# Substitutions in a minibinder against chlorosome envelope protein B

The target was chlorosome envelope protein B from Chlorobiaceae.

Target sequence: MANETQNEAANAVNTLVESAGKLAQMQVEMVTGFIKTSTSAIEPLSKTSMSIAGNIVNTFNEALQNISAAVAQKK

Starting binder sequence: SSKAAADALKKRFLNIYIKSLDKNSKIFDQDAKNSTDSDLKKELKKTLKEFKKAIKEIKKNIDTDPDKGIKALDEALEIQNRLMEILIEYLN

Computed backbone of the complex, before any changes:
Amino acid sequence: MANETQNEAANAVNTLVESAGKLAQMQVEMVTGFIKTSTSAIEPLSKTSMSIAGNIVNTFNEALQNISAAVAQKK
Amino acid sequence: SSKAAADALKKRFLNIYIKSLDKNSKIFDQDAKNSTDSDLKKELKKTLKEFKKAIKEIKKNIDTDPDKGIKALDEALEIQNRLMEILIEYLN
């Protein structure tokens, strides 16, 4: 029971770390696209792109909260 | 007109991130305060100082120079990733 709970927590942490890495890369790609190009980069920041950016940011924040909770539980 | 539309989109994008970064700054601050591991606490506090400075730079430029705001956001995201790496390394 305790071992299975610890294994489940470790698996959940690994999943969070993987998700956070993907979300971090998506954020970098969005900002790099902005910096790399001129006026044509503005089209990707249309209404649809703003919604996607908001979702990525919110999901990253949730992943961070869960990672922080795991850090707090470790000690 | 085209420039004004582009600036408006950049400001909206930056506002999404400012809200997120401010929230995450509080999370990292709590992590540093609650940590009983002196190395983790020290690394978090040092890097968090840089993070808060970068967020301030975004806020400074969002209305007057959104392009500078975007460059500051790039730096803030890099520092946020370093804060994440500090936490992840602690978890192993």

Every structure and effect described here was predicted by computation, with nothing measured in a laboratory.

## Asp31Thr

On the matter of Asp31Thr, predicted binding improved over the starting design. In the binder's first helix, Asp31 had rested against target Ser68 and hydrogen-bonded to it. Threonine kept the bond and added contact with target Val71, probably because its hydroxyl and methyl groups suited a site that was part polar, part nonpolar. This candidate became the incumbent, the design on which further substitutions were made.

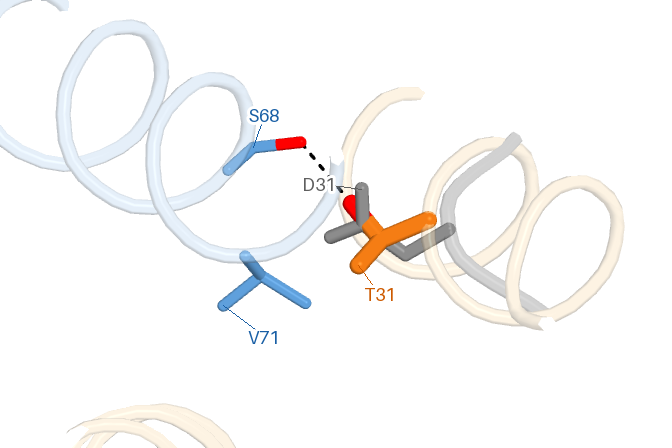
Asp31Thr beside target Ser68 and Val71, with the old side chain gray, the new one orange and target residues blue. Only one of the repeated predictions is pictured each time, with dashes for its possible hydrogen bonds; a bond that most other predictions lack is treated as absent in the text.

## Leu91Glu

With the incumbent as the baseline, Leu91Glu sharply lowered predicted affinity. Leu91, at the end of the binder's third helix, had lain against target Val13, Ala70 and Val71. Glutamate touched target Ile67 and Ala70 and formed hydrogen bonds involving backbone atoms with Val71 and Lys74. These apparently could not repay the cost of placing a charge on a hydrophobic patch, and leucine stayed.

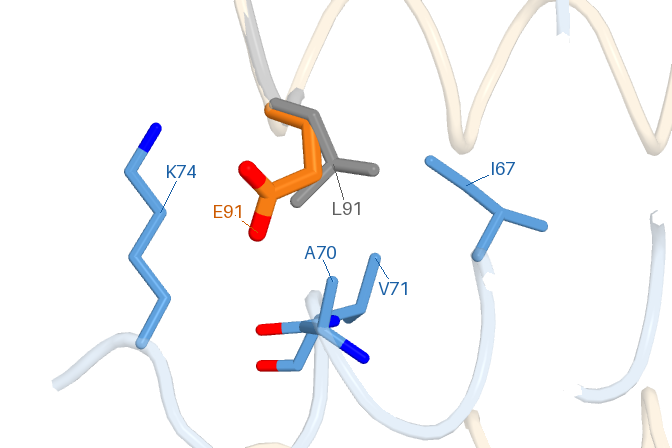
Leu91Glu with target Ile67, Ala70, Val71 and Lys74, the old binder superimposed on the new pose.

## Asn24Gly, Ile27Val, Glu78Asp and Leu87Thr

In short, these four substitutions likely made binding much worse, and they were discarded. Binder Asn24 had hydrogen-bonded to target Asn61, Ile27 had met target Leu64 and Gln65, and Leu87 had covered target Ile67 and Val71; Glu78 had no steady partner. The candidate could not be placed reliably, so lost packing and a helix loosened by glycine were only possible causes.

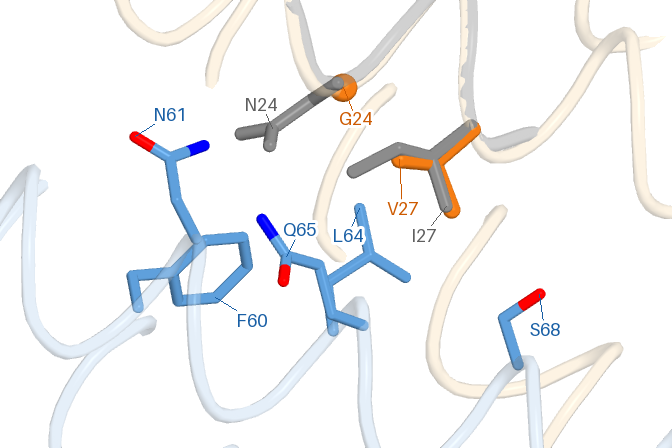
Ile27Val and Asn24Gly overlaid on the earlier pose, near target Asn61, Leu64 and Gln65.

## Arg12Gln, Phe13Val, Leu77Tyr and Gln80His

This set severely compromised modelled affinity and was dropped. Binder Phe13 had spanned target Met30, Val31, Leu45, Met50 and Ala53, whereas valine reached only Ser49. The pose shifted, and binder Tyr77 met target Gly21 and Phe60 instead of Gln27 and Val31. Binder Gln12 gained a hydrogen bond to target Ser46, while His80 stayed on target Phe60. Losing the ring at position 13 plausibly mattered, though no substitution was isolated.

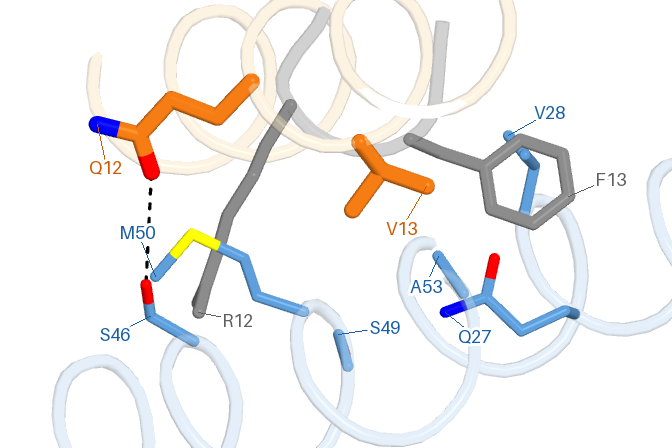
Phe13Val and Arg12Gln with target Ser46, Ser49, Met50 and Ala53, the old binder superimposed on the new pose.

## Gln80Phe

Once Gln80Phe was made, the binder was expected to grip far more loosely than the incumbent. Gln80, in the third helix, had leaned on target Phe60. Aromatic rings often pair well, yet this candidate yielded no dependable bound arrangement. The rigid ring may have lacked room where a flexible amide side chain had fitted. Glutamine was retained.

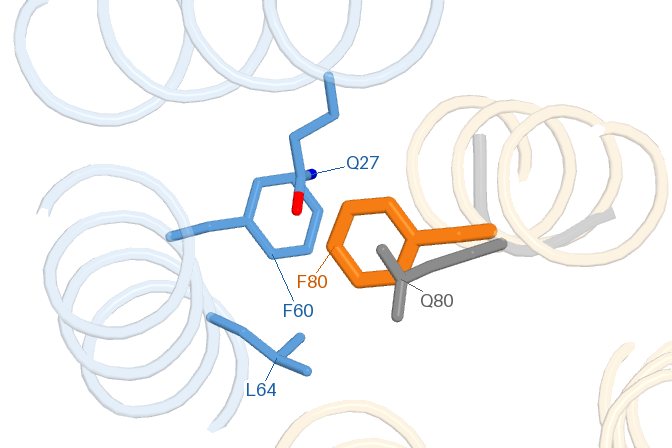
Gln80Phe overlaid on the earlier pose, with target Gln27, Phe60 and Leu64.

## Ile27Val, Leu77Ala, Tyr90Trp and Leu91Tyr

In terms of predicted binding, this candidate was a long step backward, and the incumbent stood. It shortened binder Ile27, which had touched target Leu64 and Gln65, and binder Leu77, which had touched target Gln27 and Val31. It also enlarged two residues beside target Val71. Gaps in one region and crowding in another were conceivable, but the complex was too uncertain to show either.

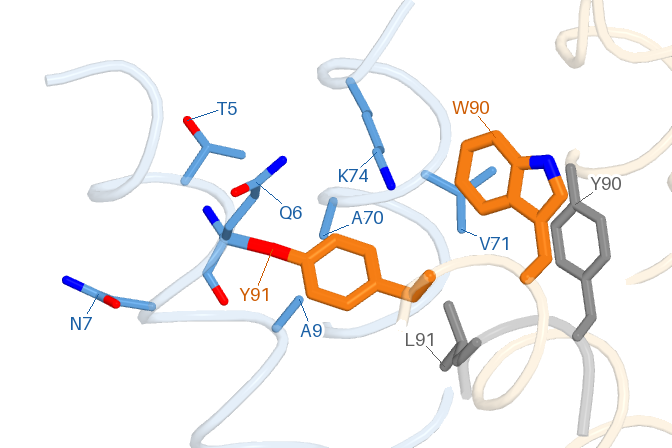
Leu91Tyr and Tyr90Trp, with target residues including Ala70, Val71 and Lys74.

## Ala6Thr, Leu9Gln, Thr31Phe and Leu77Ile

As for these substitutions, computed binding suffered heavily, and none was kept. Binder Ala6 had contacted target Ile42, and Leu9 had lain against target Leu45 and Met50. Glutamine brought polarity to that oily surface, while Phe31 lacked the hydroxyl that had bonded to target Ser68. With no trustworthy placement, these effects could not be separated from the altered branching at binder position 77.

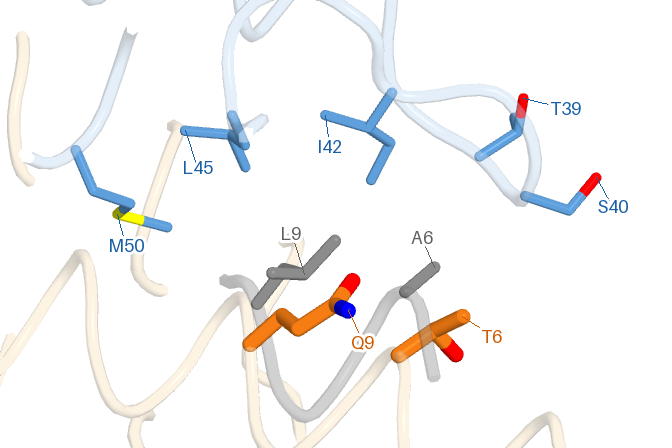
Leu9Gln and Ala6Thr overlaid on the earlier pose, near target Ile42, Leu45 and Met50.

## Ser20His, Asn24Trp, Asp74Ile and Leu87Tyr

Relative to the incumbent, this combination greatly lowered predicted affinity and was set aside. Binder Ser20 had sat against target Val57, Asn24 against target Asn61 and Leu64, Asp74 against target Val31 and Ile35, and Leu87 against target Ile67 and Val71. Bulkier side chains may have held the helices apart, although the new contacts could not be established.

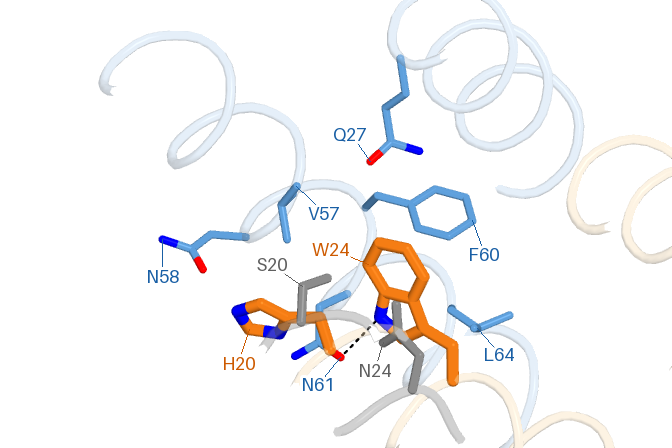
Asn24Trp and Ser20His with target Val57, Phe60, Asn61 and Leu64.

## Leu40Phe, Leu73Met, Leu77Ile and Asn81Leu

The brief verdict on this group was that binding was likely much weaker. Phe40, in the binder's second helix, gained firmer contact with target Val71. Binder residues 73 and 77, however, left target Val31 for Val28 and Gln25 respectively, and Leu81 met target Gly21 and Phe60. Binder Thr31 also lost its bond to target Ser68. The new packing seemed a poor exchange for the old, and the incumbent remained.

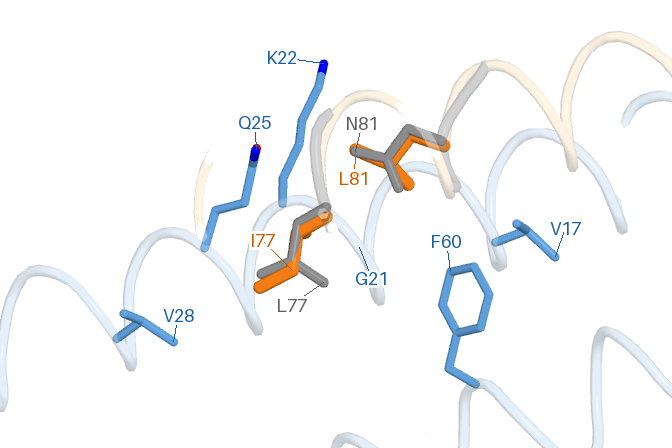
Leu77Ile and Asn81Leu with target Gly21, Gln25, Val28 and Phe60, the old binder superimposed on the new pose.

## Leu9Tyr, Lys10Pro, Phe13Arg and Leu73Phe

These substitutions badly compromised predicted affinity and were rejected. Binder Tyr9 still touched target Met50, and Phe73 still touched target Val31, but Arg13 replaced the broad reach of phenylalanine with contacts to target Phe34 and Met50. Binder Pro10 had no steady partner. A charge among nonpolar residues and a proline within a helix were both plausible liabilities.

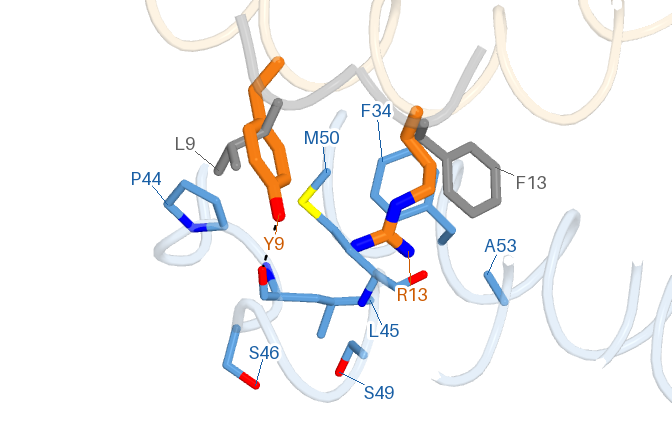
Phe13Arg and Leu9Tyr with target Phe34, Leu45, Met50 and Ala53.

## Leu73Trp

With Leu73Trp in place, the binder was predicted to hold the target more loosely than the incumbent did. Tryptophan, like leucine, contacted only target Val31 from the third helix. Elsewhere, binder Arg12, Ile27 and Asp74 lost touch with target Met50, Gln65 and Ile35 respectively. The extra bulk apparently disturbed the fit without finding a new partner, and leucine was kept.

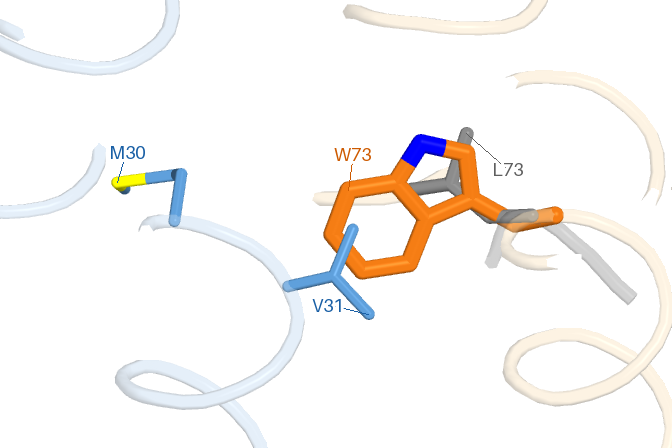
Leu73Trp beside target Met30 and Val31.

## Lys23Gln, Ile70Trp, Asn81Ile and Asn92Pro

For modelled binding, this candidate was a major setback, and it went no further. Binder Ile70 had nestled against target Phe34 and Ile35, and Lys23 against target Asn61, while the two asparagines had only grazed the target. Tryptophan might have been too large for its site, but no reliable complex emerged to support that explanation.

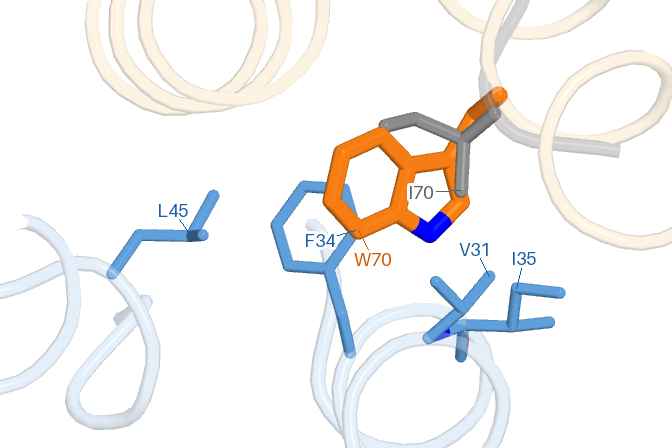
Ile70Trp overlaid on the earlier pose, with target Val31, Phe34, Ile35 and Leu45.

## Arg12Glu, Tyr17Phe, Lys71Glu and Glu78Lys

In the case of these four substitutions, predicted binding improved, and all entered the incumbent. Tyr17, in the binder's first helix, had contacted target Gln27 and Val57. Phenylalanine kept both and added target Met30, Val31 and Ala53, suggesting that a ring without a hydroxyl settled more readily into this nonpolar site.

Binder Lys78 reached target Val28, where glutamate had made no lasting contact. Binder Glu12 stayed on target Met50, Glu71 brushed target Ile35, and the unchanged Asp74 gained a hydrogen bond to target Thr32. No single substitution could be given the credit.

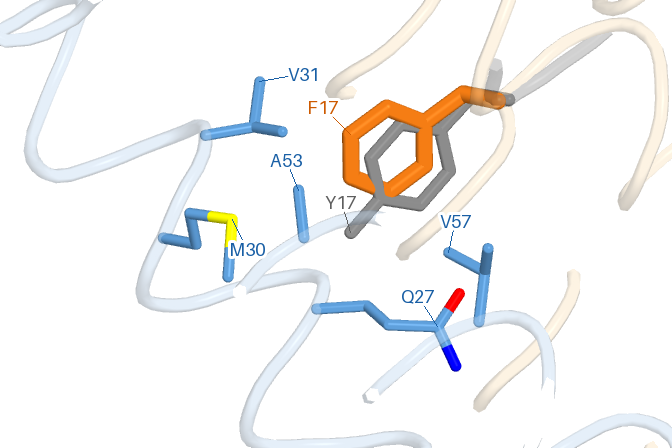
Tyr17Phe among target Gln27, Met30, Val31, Ala53 and Val57.

## Ile27Pro, Leu40Ile, Leu77Ala and Lys78Glu

Taking the new incumbent as the baseline, this set steeply lowered computed affinity and was not adopted. Binder Ile27 had met target Leu64, Leu77 had covered target Gln27, Val28 and Val31, and Lys78 had shared Val28; binder Leu40 had only skimmed the target. Proline probably distorted the first helix while alanine removed packing from the third, though the bound geometry remained unresolved.

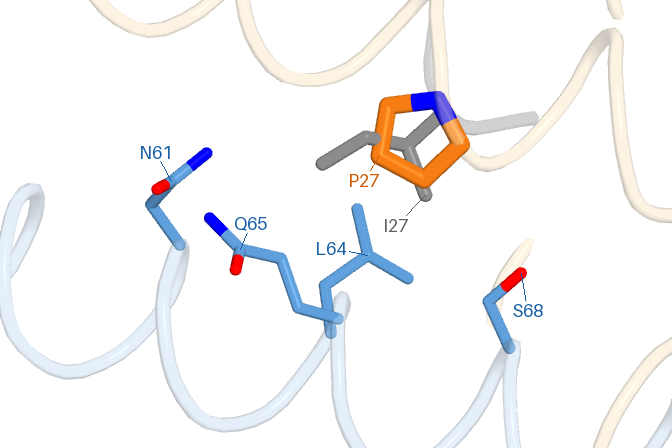
Ile27Pro overlaid on the earlier pose, with target Asn61, Leu64, Gln65 and Ser68.

## Asp74Lys and Leu77Phe

Put briefly, Asp74Lys with Leu77Phe likely weakened binding. Binder Asp74 had hydrogen-bonded to target Thr32 and rested on Ile35, whereas lysine made only glancing contact. Binder Phe77 kept target Gln27 and Val31 but lost Val28, and binder Phe13 parted from target Met30 and Val31. Either the missing bond or the larger ring could have been responsible, and neither substitution was carried forward.

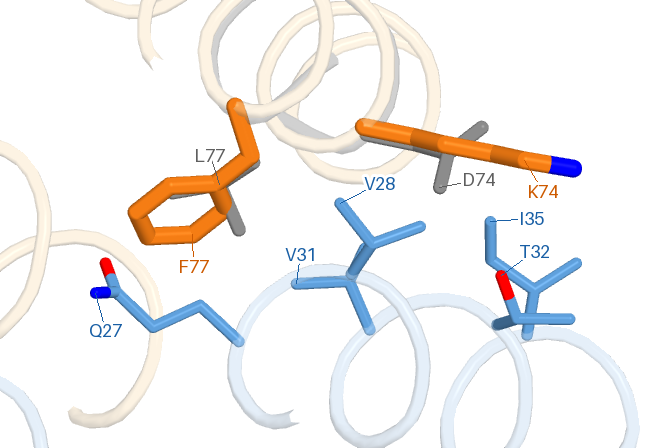
Leu77Phe and Asp74Lys with target Gln27, Val28, Val31, Thr32 and Ile35.

## Phe17Tyr and Ile27Val

This pair compromised predicted affinity, leaving the incumbent unchanged. The restored tyrosine hydrogen-bonded to target Gln27 but gave up Val31 and Ala53, while binder Gln80 and Asn81 lost their bonds to target Gln27 and Gln25. Binder Val27 kept target Leu64 and added Gln65. The result fitted a preference for phenylalanine at position 17, although valine could also have contributed.

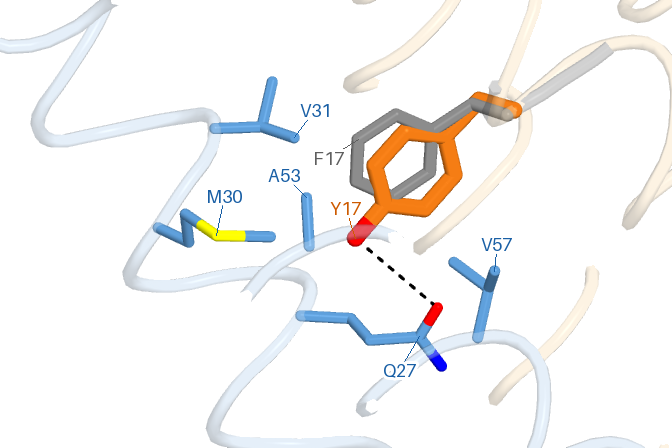
Phe17Tyr among target Gln27, Met30, Val31, Ala53 and Val57.

## Ala6Lys and Leu77Val

Once Ala6Lys and Leu77Val were made, the binder was expected to grip more tightly than the incumbent, and both were kept. Valine preserved the contacts of leucine with target Gln27, Val28 and Val31, while Lys6 left target Ile42 and merely brushed Ser40. Binder Lys10, Ile16 and Asn81 gained contacts with target Phe34, Ala53 and Val28 respectively, though others lapsed, including that of binder Phe13 with target Met30. The shorter valine may have let the helices settle differently, but the contacts did not clearly explain the gain.

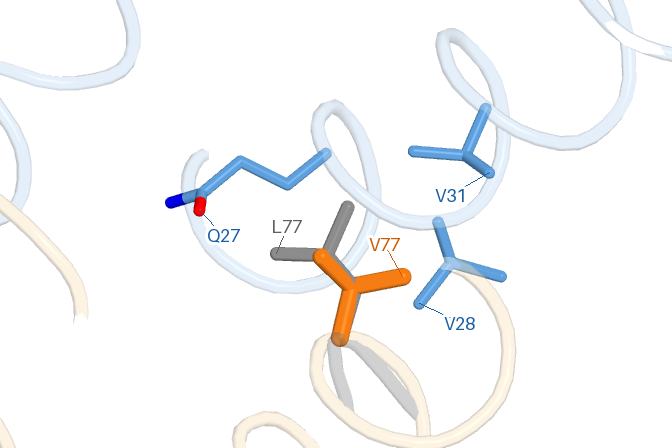
Leu77Val beside target Gln27, Val28 and Val31.

## The resulting design

The best design overall combined Ala6Lys, Arg12Glu, Tyr17Phe, Asp31Thr, Lys71Glu, Leu77Val and Glu78Lys. Its predicted binding was far better than that of the starting design, and its interface was modelled with confidence.

Final binder sequence: SSKAAKDALKKEFLNIFIKSLDKNSKIFDQTAKNSTDSDLKKELKKTLKEFKKAIKEIKKNIDTDPDKGIEALDEAVKIQNRLMEILIEYLN

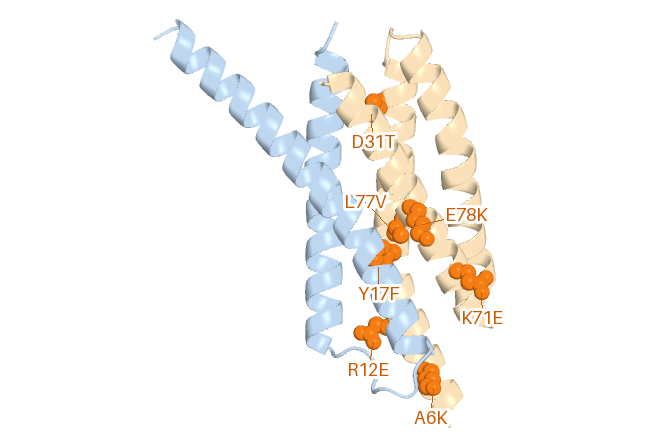
The whole final complex, with the target pale blue, the binder pale orange and side chains that differ from the start as orange spheres.

## What the target asked of a binder

The predictions favored a long, mostly hydrophobic face formed by the binder's first and third helices. On the first, Leu9, Phe13, Ile16 and Phe17 covered the region of target Met30, Val31, Phe34, Met50, Ala53 and Val57, and designs with phenylalanine at both 13 and 17 fared best. Binder Ile27 and Phe28 met target Leu64. On the third helix, the aliphatic Ile70, Leu73 and Val77 lined the target stretch from Gln27 to Ile35, while Met84, Leu87, Tyr90 and Leu91 engaged the stretch from Ile67 to Lys74.

The favored polar side chains had specific partners: binder Thr31 bonded to target Ser68, and the amides of binder Asn24, Gln80 and Asn81 bonded to target Asn61, Gln27 and Gln25 respectively.

Single substitutions gave the firmest guidance, with the predictions preferring threonine to aspartate at binder position 31, leucine to tryptophan at 73, glutamine to phenylalanine at 80, and leucine to glutamate at 91. Grouped substitutions argued more tentatively against proline within the first helix, polar residues at 9, 13 and 87, and alanine, isoleucine or an aromatic ring at 77. Overall, the predictions favored closely fitting nonpolar side chains and preserved hydrogen bonds over added bulk.